# Building a Binder Against a DUF2628 Protein, One Swap at a Time

The target is a DUF2628 domain-containing protein from *Chromobacterium*, and the binder is a 63-residue minibinder made of three helices. All structures and binding effects described here come from computation alone; none has been measured in a laboratory.

Target sequence: MVILGGSMHSWKLYSVNGKSIVALKEGMNWFAFFFGGAWAFFHRLYWQGAVGVLLAILLNGFLEFHPFLGLVLGLLVSSIYGFYANVWRGKSLLKKGYVNDQTLRAKSSRDAIVEYKRIVEGLSIGRGF

Starting binder sequence: PPPSEEEKEKFIEEISQLMDDFLEDFVKKASPGKVFEAFYLKQKAGGVIFFLMLYLIYLYENQ

Structure prediction before any mutation:
């Protein structure tokens, strides 16, 4: 089957007073998988970033001496960052006062946010009468 | 004038989603050999990529 424009995903919607809306994909974050600690710093997750960079430097050096084992360990670290990335981001958003309001299925985060806004506008919760 | 924190957060999120979407398509559509090559290159370039990302973040924060 040919997939055009990407696959449907489940998105957790985080909002604070309907003003700032973030959608986090449930499952793997491939940006975090490939970029590890750099991804974490990009999102201001400084502890995960520092640990990730240290691991990347150690594994890069380790690759020189044990190429196969270095690649296997690198895969494990990358998978941990990819799989847990959106969990860490979700926890960070909750600490900032965001509320996990609902989960929506969509092909992209933008589509999930648009659908969330339509639902909120239909209920008129965020506008006051 | 520098962008507000809200504008920075929105930009960061948009870029992050574009990157995730691009890499997901790459992983799902590229041959296994190409995916392995990309992973190997990121392992070799890990430290360099980190410093480049920090430098770009610094430039963005100080615009």
């Amino acid at each position: 089957m040919v997939i055009l424009g990407g696959s449907m995903h489940s998105w957790k919607l985080y909002s604070v007073n309907g003003k700032s809306i973030v959608a986090l994909k449930e499952g793997m974050n491939w940006f975090a998988f490939f970029f590890g600690g750099a991804w974490a710093f990009f999102h201001r997750l400084y502890w995960q970033g520092a640990v990730g960079v240290l691991l990347a430097i150690l594994l890069n050096g380790f690759l020189e001496f044990h190429p196969f084992l270095g690649l296997v360990l690198g895969l494990l670290v990358s998978s941990i960052y990819g799989f847990y990335a959106n969990v860490w981001r979700g926890k960070s958003l909750l600490k900032k006062g965001y509320v996990n309001d609902q989960t929506l299925r969509a092909k992209s985060s933008r589509d999930a946010i648009v659908e969330y806004k339509r639902i909120v506008e239909g209920l008129s919760i965020g506008r006051g009468f | 004038p520098p962008p507000s924190e809200e504008e920075k957060e929105k930009f960061i999120e948009e870029i992050s989603q574009l990157m995730d979407d691009f890499l997901e398509d790459f992983v799902k559509k590229a041959s296994p050999g190409k995916v392995f090559e990309a992973f190997y290159l990121k392992q070799k370039a890990g430290g360099v990529i980190f410093f480049l990302m920090l430098y770009l973040i610094y430039l963005y924060e100080n615009q």

The site on the target is mostly greasy and aromatic. W30, F31, F33, F34 and F35 form one stretch, F41 and F42 another, with the small residues G37 and A38 between them. L71, G74 and L75 add a further greasy surface. Around these lie charged and polar residues: K25, H43, R44, N60, R89, K96 and S109.

The starting binder lays helix 1 along much of this site. Its L23 and V27 rest on the aromatic stretch, while its acids E5, E9, E13 and D20 pair with target R44, K96, R89 and K25. Helix 2 reaches the L71 to L75 surface, and helix 3 covers A38, F41 and F42.

Each design below is compared with the current lead, which at first is the starting binder.

## 1. Positions 13 and 19

What happens with E to K at position 13 and M to F at position 19, both on helix 1?

The pair is disfavored by the calculation, and the current lead stays. Binder E13 forms a salt bridge with target R89; K13 cannot, and only grazes V22 and R89. M19 touches F31 and F35, whereas F19 keeps only F31. Placing a positive charge near R89 is a plausible cost, but the two swaps are not separated.

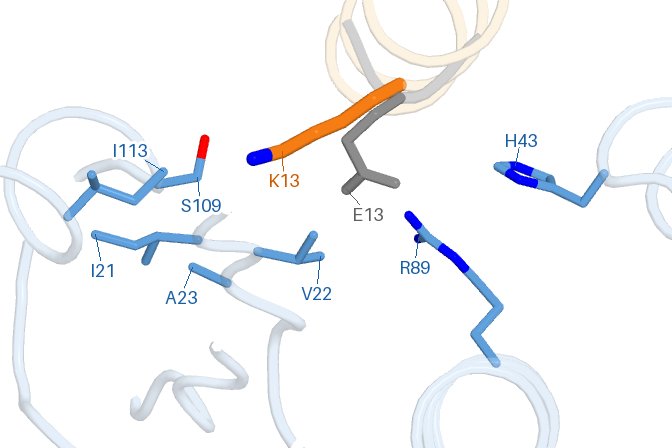
E to K at position 13, shown with target V22, H43, R89 and S109. These views use one predicted model apiece and draw its polar contacts as dashes; the text counts only contacts that most of the models share.

## 2. Positions 16 and 20

Can helix 1 take S to D at position 16 together with D to E at position 20?

This design is also disfavored by the calculation, so neither swap is kept. Yet its contacts look richer. S16 touches F31 and hydrogen-bonds to H43; D16 keeps both and adds a hydrogen bond to W39 and a salt bridge with R89. E20 retains D20's salt bridge with K25 and its hydrogen bond to the backbone of W30. The contacts don't explain the result, a reminder that a longer list of them is no guarantee.

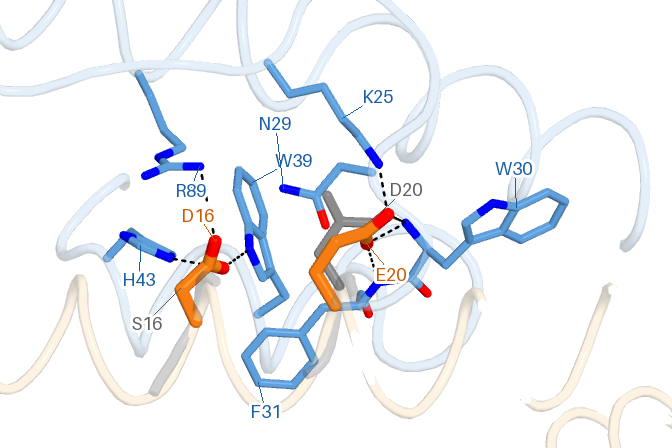
S to D at position 16 and D to E at position 20, shown with target K25, W30, F31, H43 and R89.

## 3. Positions 40 and 50

What do Y to F at position 40, on helix 2, and F to D at position 50, on helix 3, do together?

The calculation favors this design by a large margin. Both swaps are carried forward into a new current lead. F40 rests on target L71 just as Y40 did. The bigger change is at position 50: F50 lies against F41 and V53, while D50 touches those two plus G37 and A38, and its side chain hydrogen-bonds to the backbone of A38. A likely reason is that aspartate can make this polar contact and phenylalanine's side chain cannot.

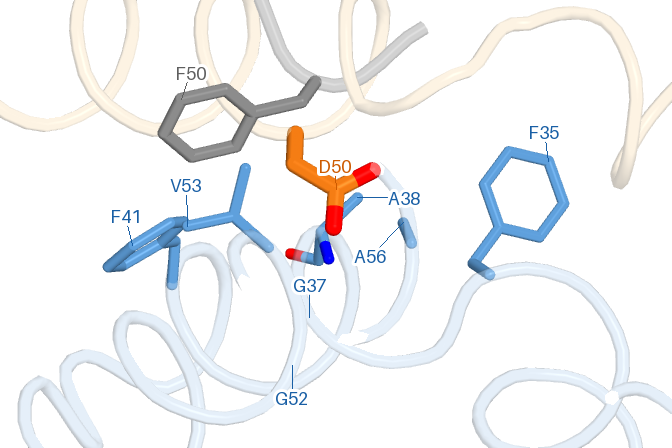
F to D at position 50, shown with target G37, A38, F41 and V53.

## 4. Positions 21 and 61

How does the new lead respond to D to G at position 21, on helix 1, and E to D at position 61, near the end of helix 3?

The calculation favors this design too, though by less than the previous step, and both swaps are carried forward. D21 sits against target L4; G21 touches nothing. D61 keeps E61's salt bridge with R44 but loses some of the packing around it. The shorter acid evidently still reaches R44 in the model. Nothing in the contacts shows why the design improves, or which swap is responsible.

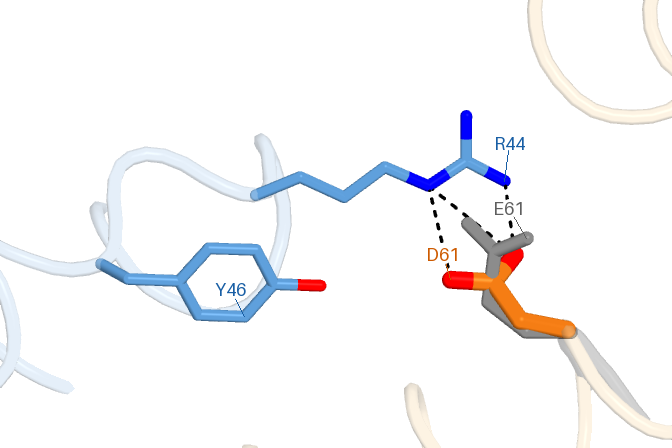
E to D at position 61, shown with target R44 and Y46.

## 5. Positions 53 and 54

Helix 3 faces target F41 and F42. What follows from M to F at position 53 and L to V at position 54?

The design is strongly disfavored by the calculation, and the current lead stands. M53 covers A38, F41 and F42; F53 loses F41. L54 touches F41 and Y46; V54 loses Y46. Nearby, I49 no longer meets F35. Valine is smaller than leucine, so poorer filling of this greasy surface is a reasonable inference, though the swaps share the blame.

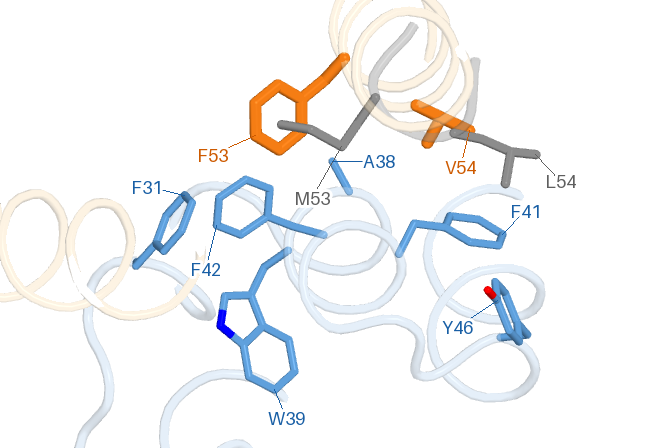
M to F at position 53 and L to V at position 54, shown with target A38, F41, F42 and Y46.

## 6. Positions 5 and 44

Are two charges needed here? The design carries E to Q at position 5, on helix 1, and K to V at position 44, on helix 2.

The calculation sees practically no difference, so the lead is unchanged. Q5 has no charge and loses E5's salt bridge with target R44. Position 44 bonds to N60 through the binder's own backbone, and V44 still does so. That fits the outcome, since changing a side chain need not disturb a backbone bond. D50's bonds to the backbone of G37 and A38 are missing from this model, however, so the match in ranking is not a match in every contact.

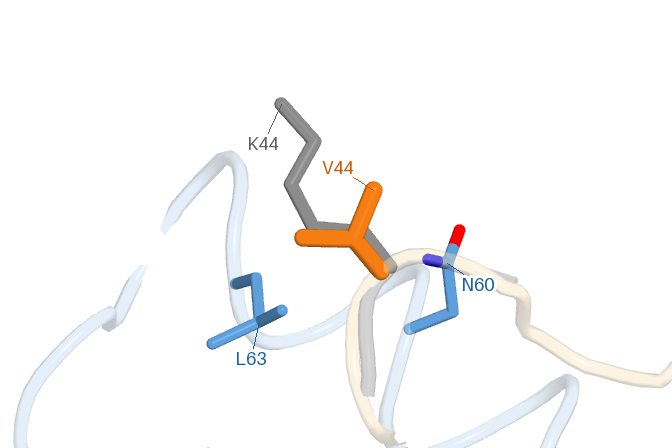
K to V at position 44, shown with target N60 and L63.

## 7. Positions 13, 17, 19 and 39

What if four positions change at once: E to R at position 13, Q to M at position 17 and M to F at position 19 on helix 1, with F to L at position 39 on helix 2?

By the calculation, the result is level with the current lead, which stays in place. R13 loses the salt bridge with R89 but still touches V22. M17 rests on S109 as Q17 did, and F19 again gives up F35. L39 trades G74 and L75 for F34 while holding on to F33, perhaps because leucine is still greasy enough for that surface. Losing the bridge at position 13 is therefore not ruinous in every setting, although another swap here could be compensating.

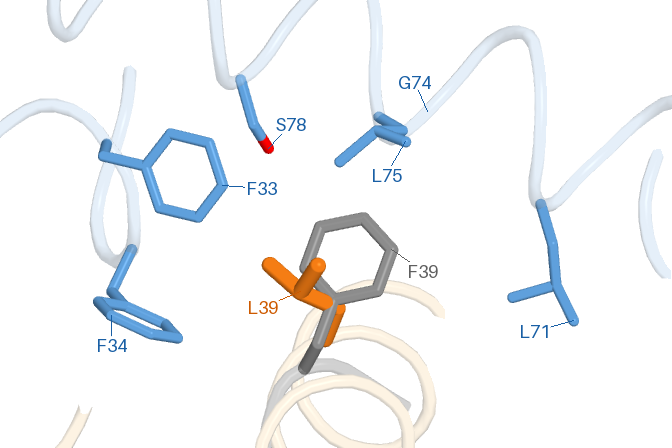
F to L at position 39, shown with target F33, F34, G74 and L75.

## 8. Positions 12, 21, 25 and 42

Another set of four: I to T at position 12, G to E at position 21 and D to E at position 25, all on helix 1, plus K to R at position 42 on helix 2. How does it fare?

This design is favored by the calculation, and all four swaps are carried forward. T12 still touches target F42, as I12 did, and adds a hydrogen bond to R44, while E5 loses its salt bridge there. K42 rests on F34 and bonds to S78; R42 covers F34 and F35 and hydrogen-bonds to the backbone of both. Arginine has more hydrogen-bonding groups than lysine, which may help. E21 only brushes S108 and S109, and E25 touches nothing. The gain belongs to the set, not to any one member.

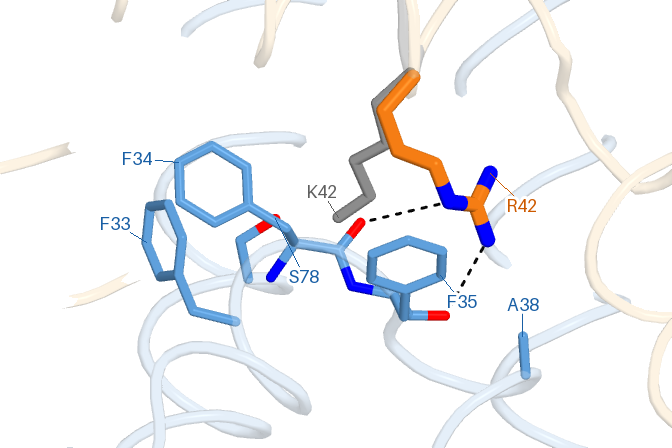
K to R at position 42, shown with target F34, F35 and S78.

## 9. Positions 13, 15, 17 and 49

How does the lead respond to E to Q at position 13, I to R at position 15 and Q to H at position 17, along with I to S at position 49 on helix 3?

It is disfavored by the calculation, by a wide margin, and none of the four is kept. Q13 replaces a salt bridge with R89 by a hydrogen bond. H17 keeps S109 and picks up W11, but loses Q17's bond to the backbone of A23. The greasy positions suffer more visibly: R15 scarcely meets F42, where I15 rested on it, and S49 loses I49's contact with F35. Polar side chains facing aromatic rings are a plausible cause, shared among four changes.

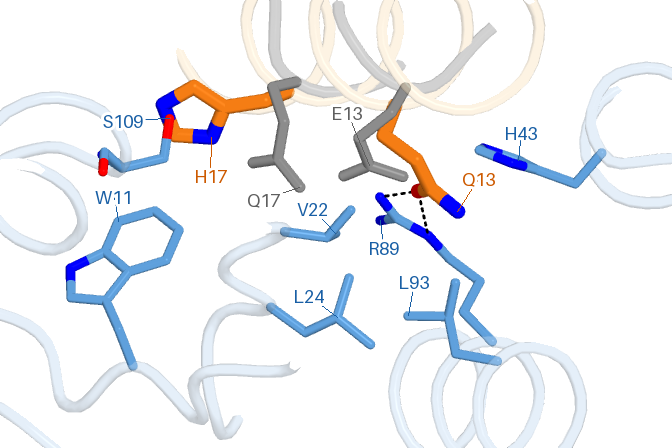
E to Q at position 13 and Q to H at position 17, shown with target W11, V22, R89 and S109.

## 10. Positions 13 and 50

What becomes of the lead with E to D at position 13 and D to I at position 50?

The calculation strongly disfavors the pair, and the lead remains. D13 keeps the salt bridge with R89, so that contact offers no explanation. At position 50 the change is stark: D50 bonds to the backbone of G37 and A38 and touches F41 and V53, while I50 merely skims A38. Isoleucine's side chain cannot form hydrogen bonds, a likely part of the loss.

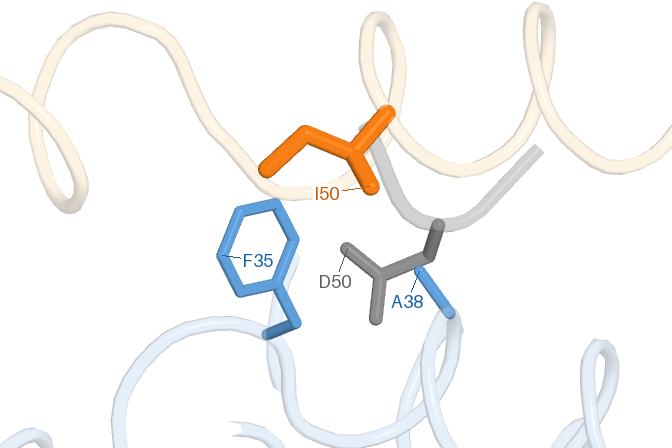
D to I at position 50, with the old binder laid onto the new pose, shown with target F35 and A38.

## 11. Positions 9, 36, 44 and 61

How about E to R at position 9 on helix 1, F to W at position 36 and K to E at position 44 on helix 2, and D to E at position 61 on helix 3?

Strongly disfavored by the calculation, this design leaves the lead untouched. E9 forms a salt bridge with target K96; R9 has the same charge as K96 and bonds to S20 instead. W36 moves from L71 to L75. E44 keeps the backbone bond to N60 but loses L63, and E61 still pairs with R44. The reversed charge at position 9 may well contribute, but nothing isolates it.

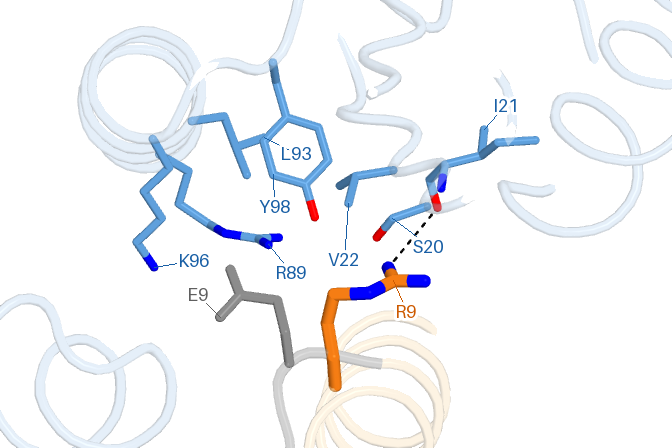
E to R at position 9, shown with target S20, R89, L93 and K96.

## 12. Positions 15 and 26

Helix 1 now takes I to Y at position 15 and F to R at position 26. With what effect?

A large drop in the calculated ranking follows, so both swaps are left behind. Y15 touches F31 as well as F42, more than I15 did. F26 only just reaches F34, and R26 reaches nothing. Meanwhile M19 and L23 lose F35, and T12 loses its bond to R44. The direct contacts at position 15 don't account for the drop; a disturbed fit along helix 1 is possible.

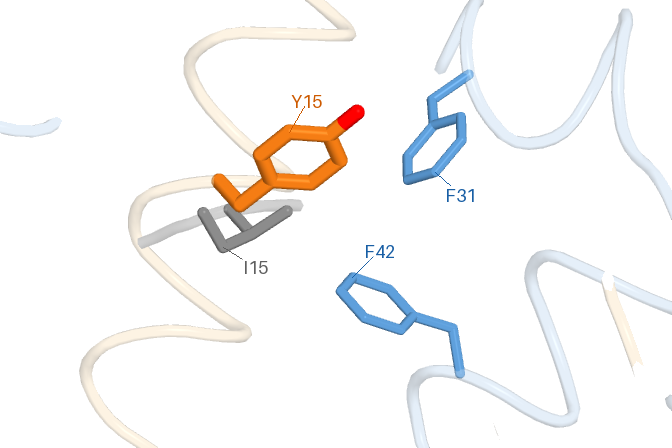
I to Y at position 15, shown with target F31 and F42.

## 13. Positions 23 and 50

What if both positions turn aromatic, with L to F at position 23 and D to F at position 50?

This too is heavily disfavored by the calculation, and the lead holds. F23 keeps W30, F34 and F35 but loses F31. F50 still lies against G37, A38 and V53, yet the hydrogen bonds D50 made to the backbone of G37 and A38 are gone. Their loss is a fair inference for at least part of the result, since phenylalanine has no polar group to replace them.

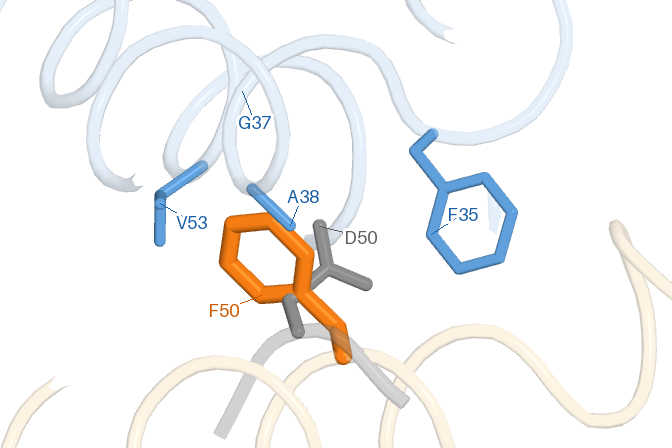
D to F at position 50, with the old binder laid onto the new pose, shown with target G37, A38 and V53.

## 14. Positions 20 and 42

Can the lead do without two charged side chains, through D to S at position 20 and R to F at position 42?

Neither favored nor disfavored by the calculation, the design ties with the lead, which is retained. S20 gives up D20's salt bridge with K25 and its bond to the backbone of W30, and bonds to N29 instead. F42 loses R42's hydrogen bonds but still covers target F34 and F35. An aromatic ring suits aromatic neighbors, which may offset what is lost.

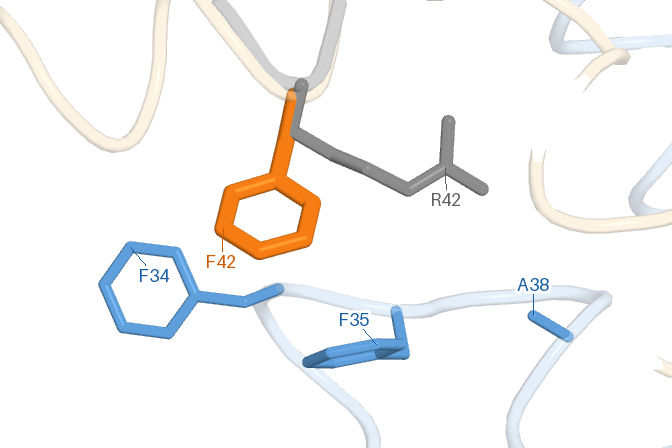
R to F at position 42, shown with target F34, F35 and A38.

## 15. Positions 16, 26, 36 and 57

What do S to H at position 16, F to Y at positions 26 and 36, and I to Q at position 57 on helix 3 do together?

The calculation disfavors them strongly, and none is carried forward. H16 gains contacts with N29, H43 and R89 and keeps F31. Y26 touches nothing, and Y36 stays on L71. Q57 bonds to R44 and the backbone of F42, but no longer rests on F42 as I57 did. Losing that greasy contact could matter, though four swaps arrive together and the new bonds don't rescue the design.

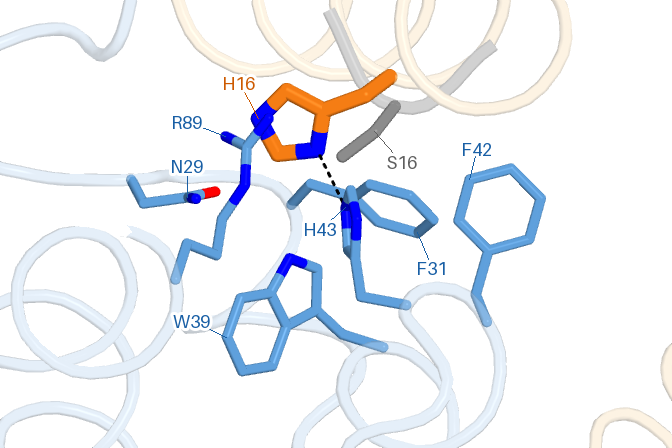
S to H at position 16, shown with target N29, F31, H43 and R89.

## 16. Positions 21 and 40

What changes with E to R at position 21 on helix 1 and F to L at position 40 on helix 2?

Almost nothing, according to the calculation, and the lead keeps its place. E21 lightly meets S108 and S109, whereas R21 lies against I3. F40 covers L63 and L71; L40 just reaches L71. Both versions of position 40 are greasy, which may be why so little is lost.

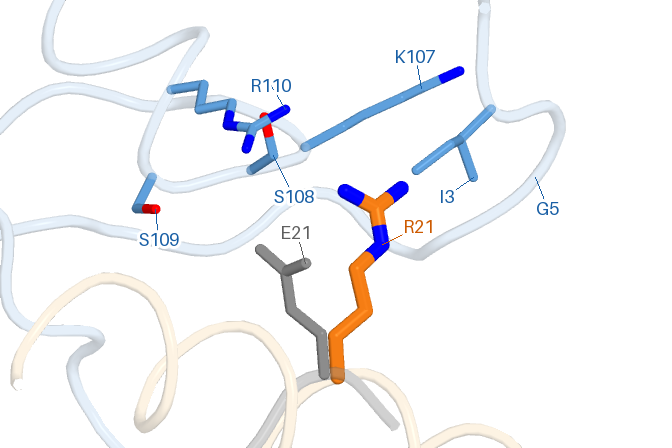
E to R at position 21, shown with target I3, S108, S109 and R110.

## The best design

The overall best is the lead set by the eighth design. It differs from the starting binder at seven positions: T12, E21, E25, F40, R42, D50 and D61. The calculation favors it over the start by a large margin, with a confident predicted interface.

Final binder sequence: PPPSEEEKEKFTEEISQLMDEFLEEFVKKASPGKVFEAFFLRQKAGGVIDFLMLYLIYLYDNQ

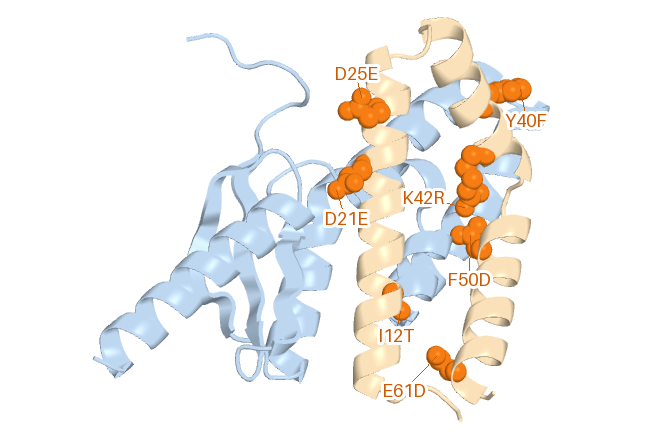
The whole final complex, with the target pale blue, the binder pale orange and the side chains that differ from the start as orange spheres.

## What this target wants from a binder

The clearest lesson is position 50. Beside target G37 and A38, the predictions favor a small acid that can hydrogen-bond to the backbone. Aspartate arrives with a large gain, and both isoleucine and phenylalanine come with large losses. Each time a second swap is present, but the three results agree.

Next comes the greasy contact with F31, F35, F41 and F42. The predictions favor keeping I15, L23, I49, M53, L54 and I57. Every design that alters one of them falls far behind, though always with other swaps present. Polar replacements at 15, 49 and 57 look risky, and so do changes of shape at 53 and 54.

At the edges, the predictions lean toward charge that complements the target's positive residues. An acid at 9 faces K96, one at 13 faces R89 and one at 61 faces R44. The evidence is softer here: arginine at 13 once comes out level, and the reversal at 9 is tested only in company. Serine at 16 also looks best left alone, since both replacements gain contacts and still lose ground, though neither is tried by itself.

Other positions are more forgiving. Position 42 can be arginine or phenylalanine over F34 and F35, position 40 can be phenylalanine or leucine, and positions 5, 21 and 44 accept some changes with little predicted effect. The habit to avoid is counting contacts: here, what a side chain is made of, and what it faces, is often the better guide.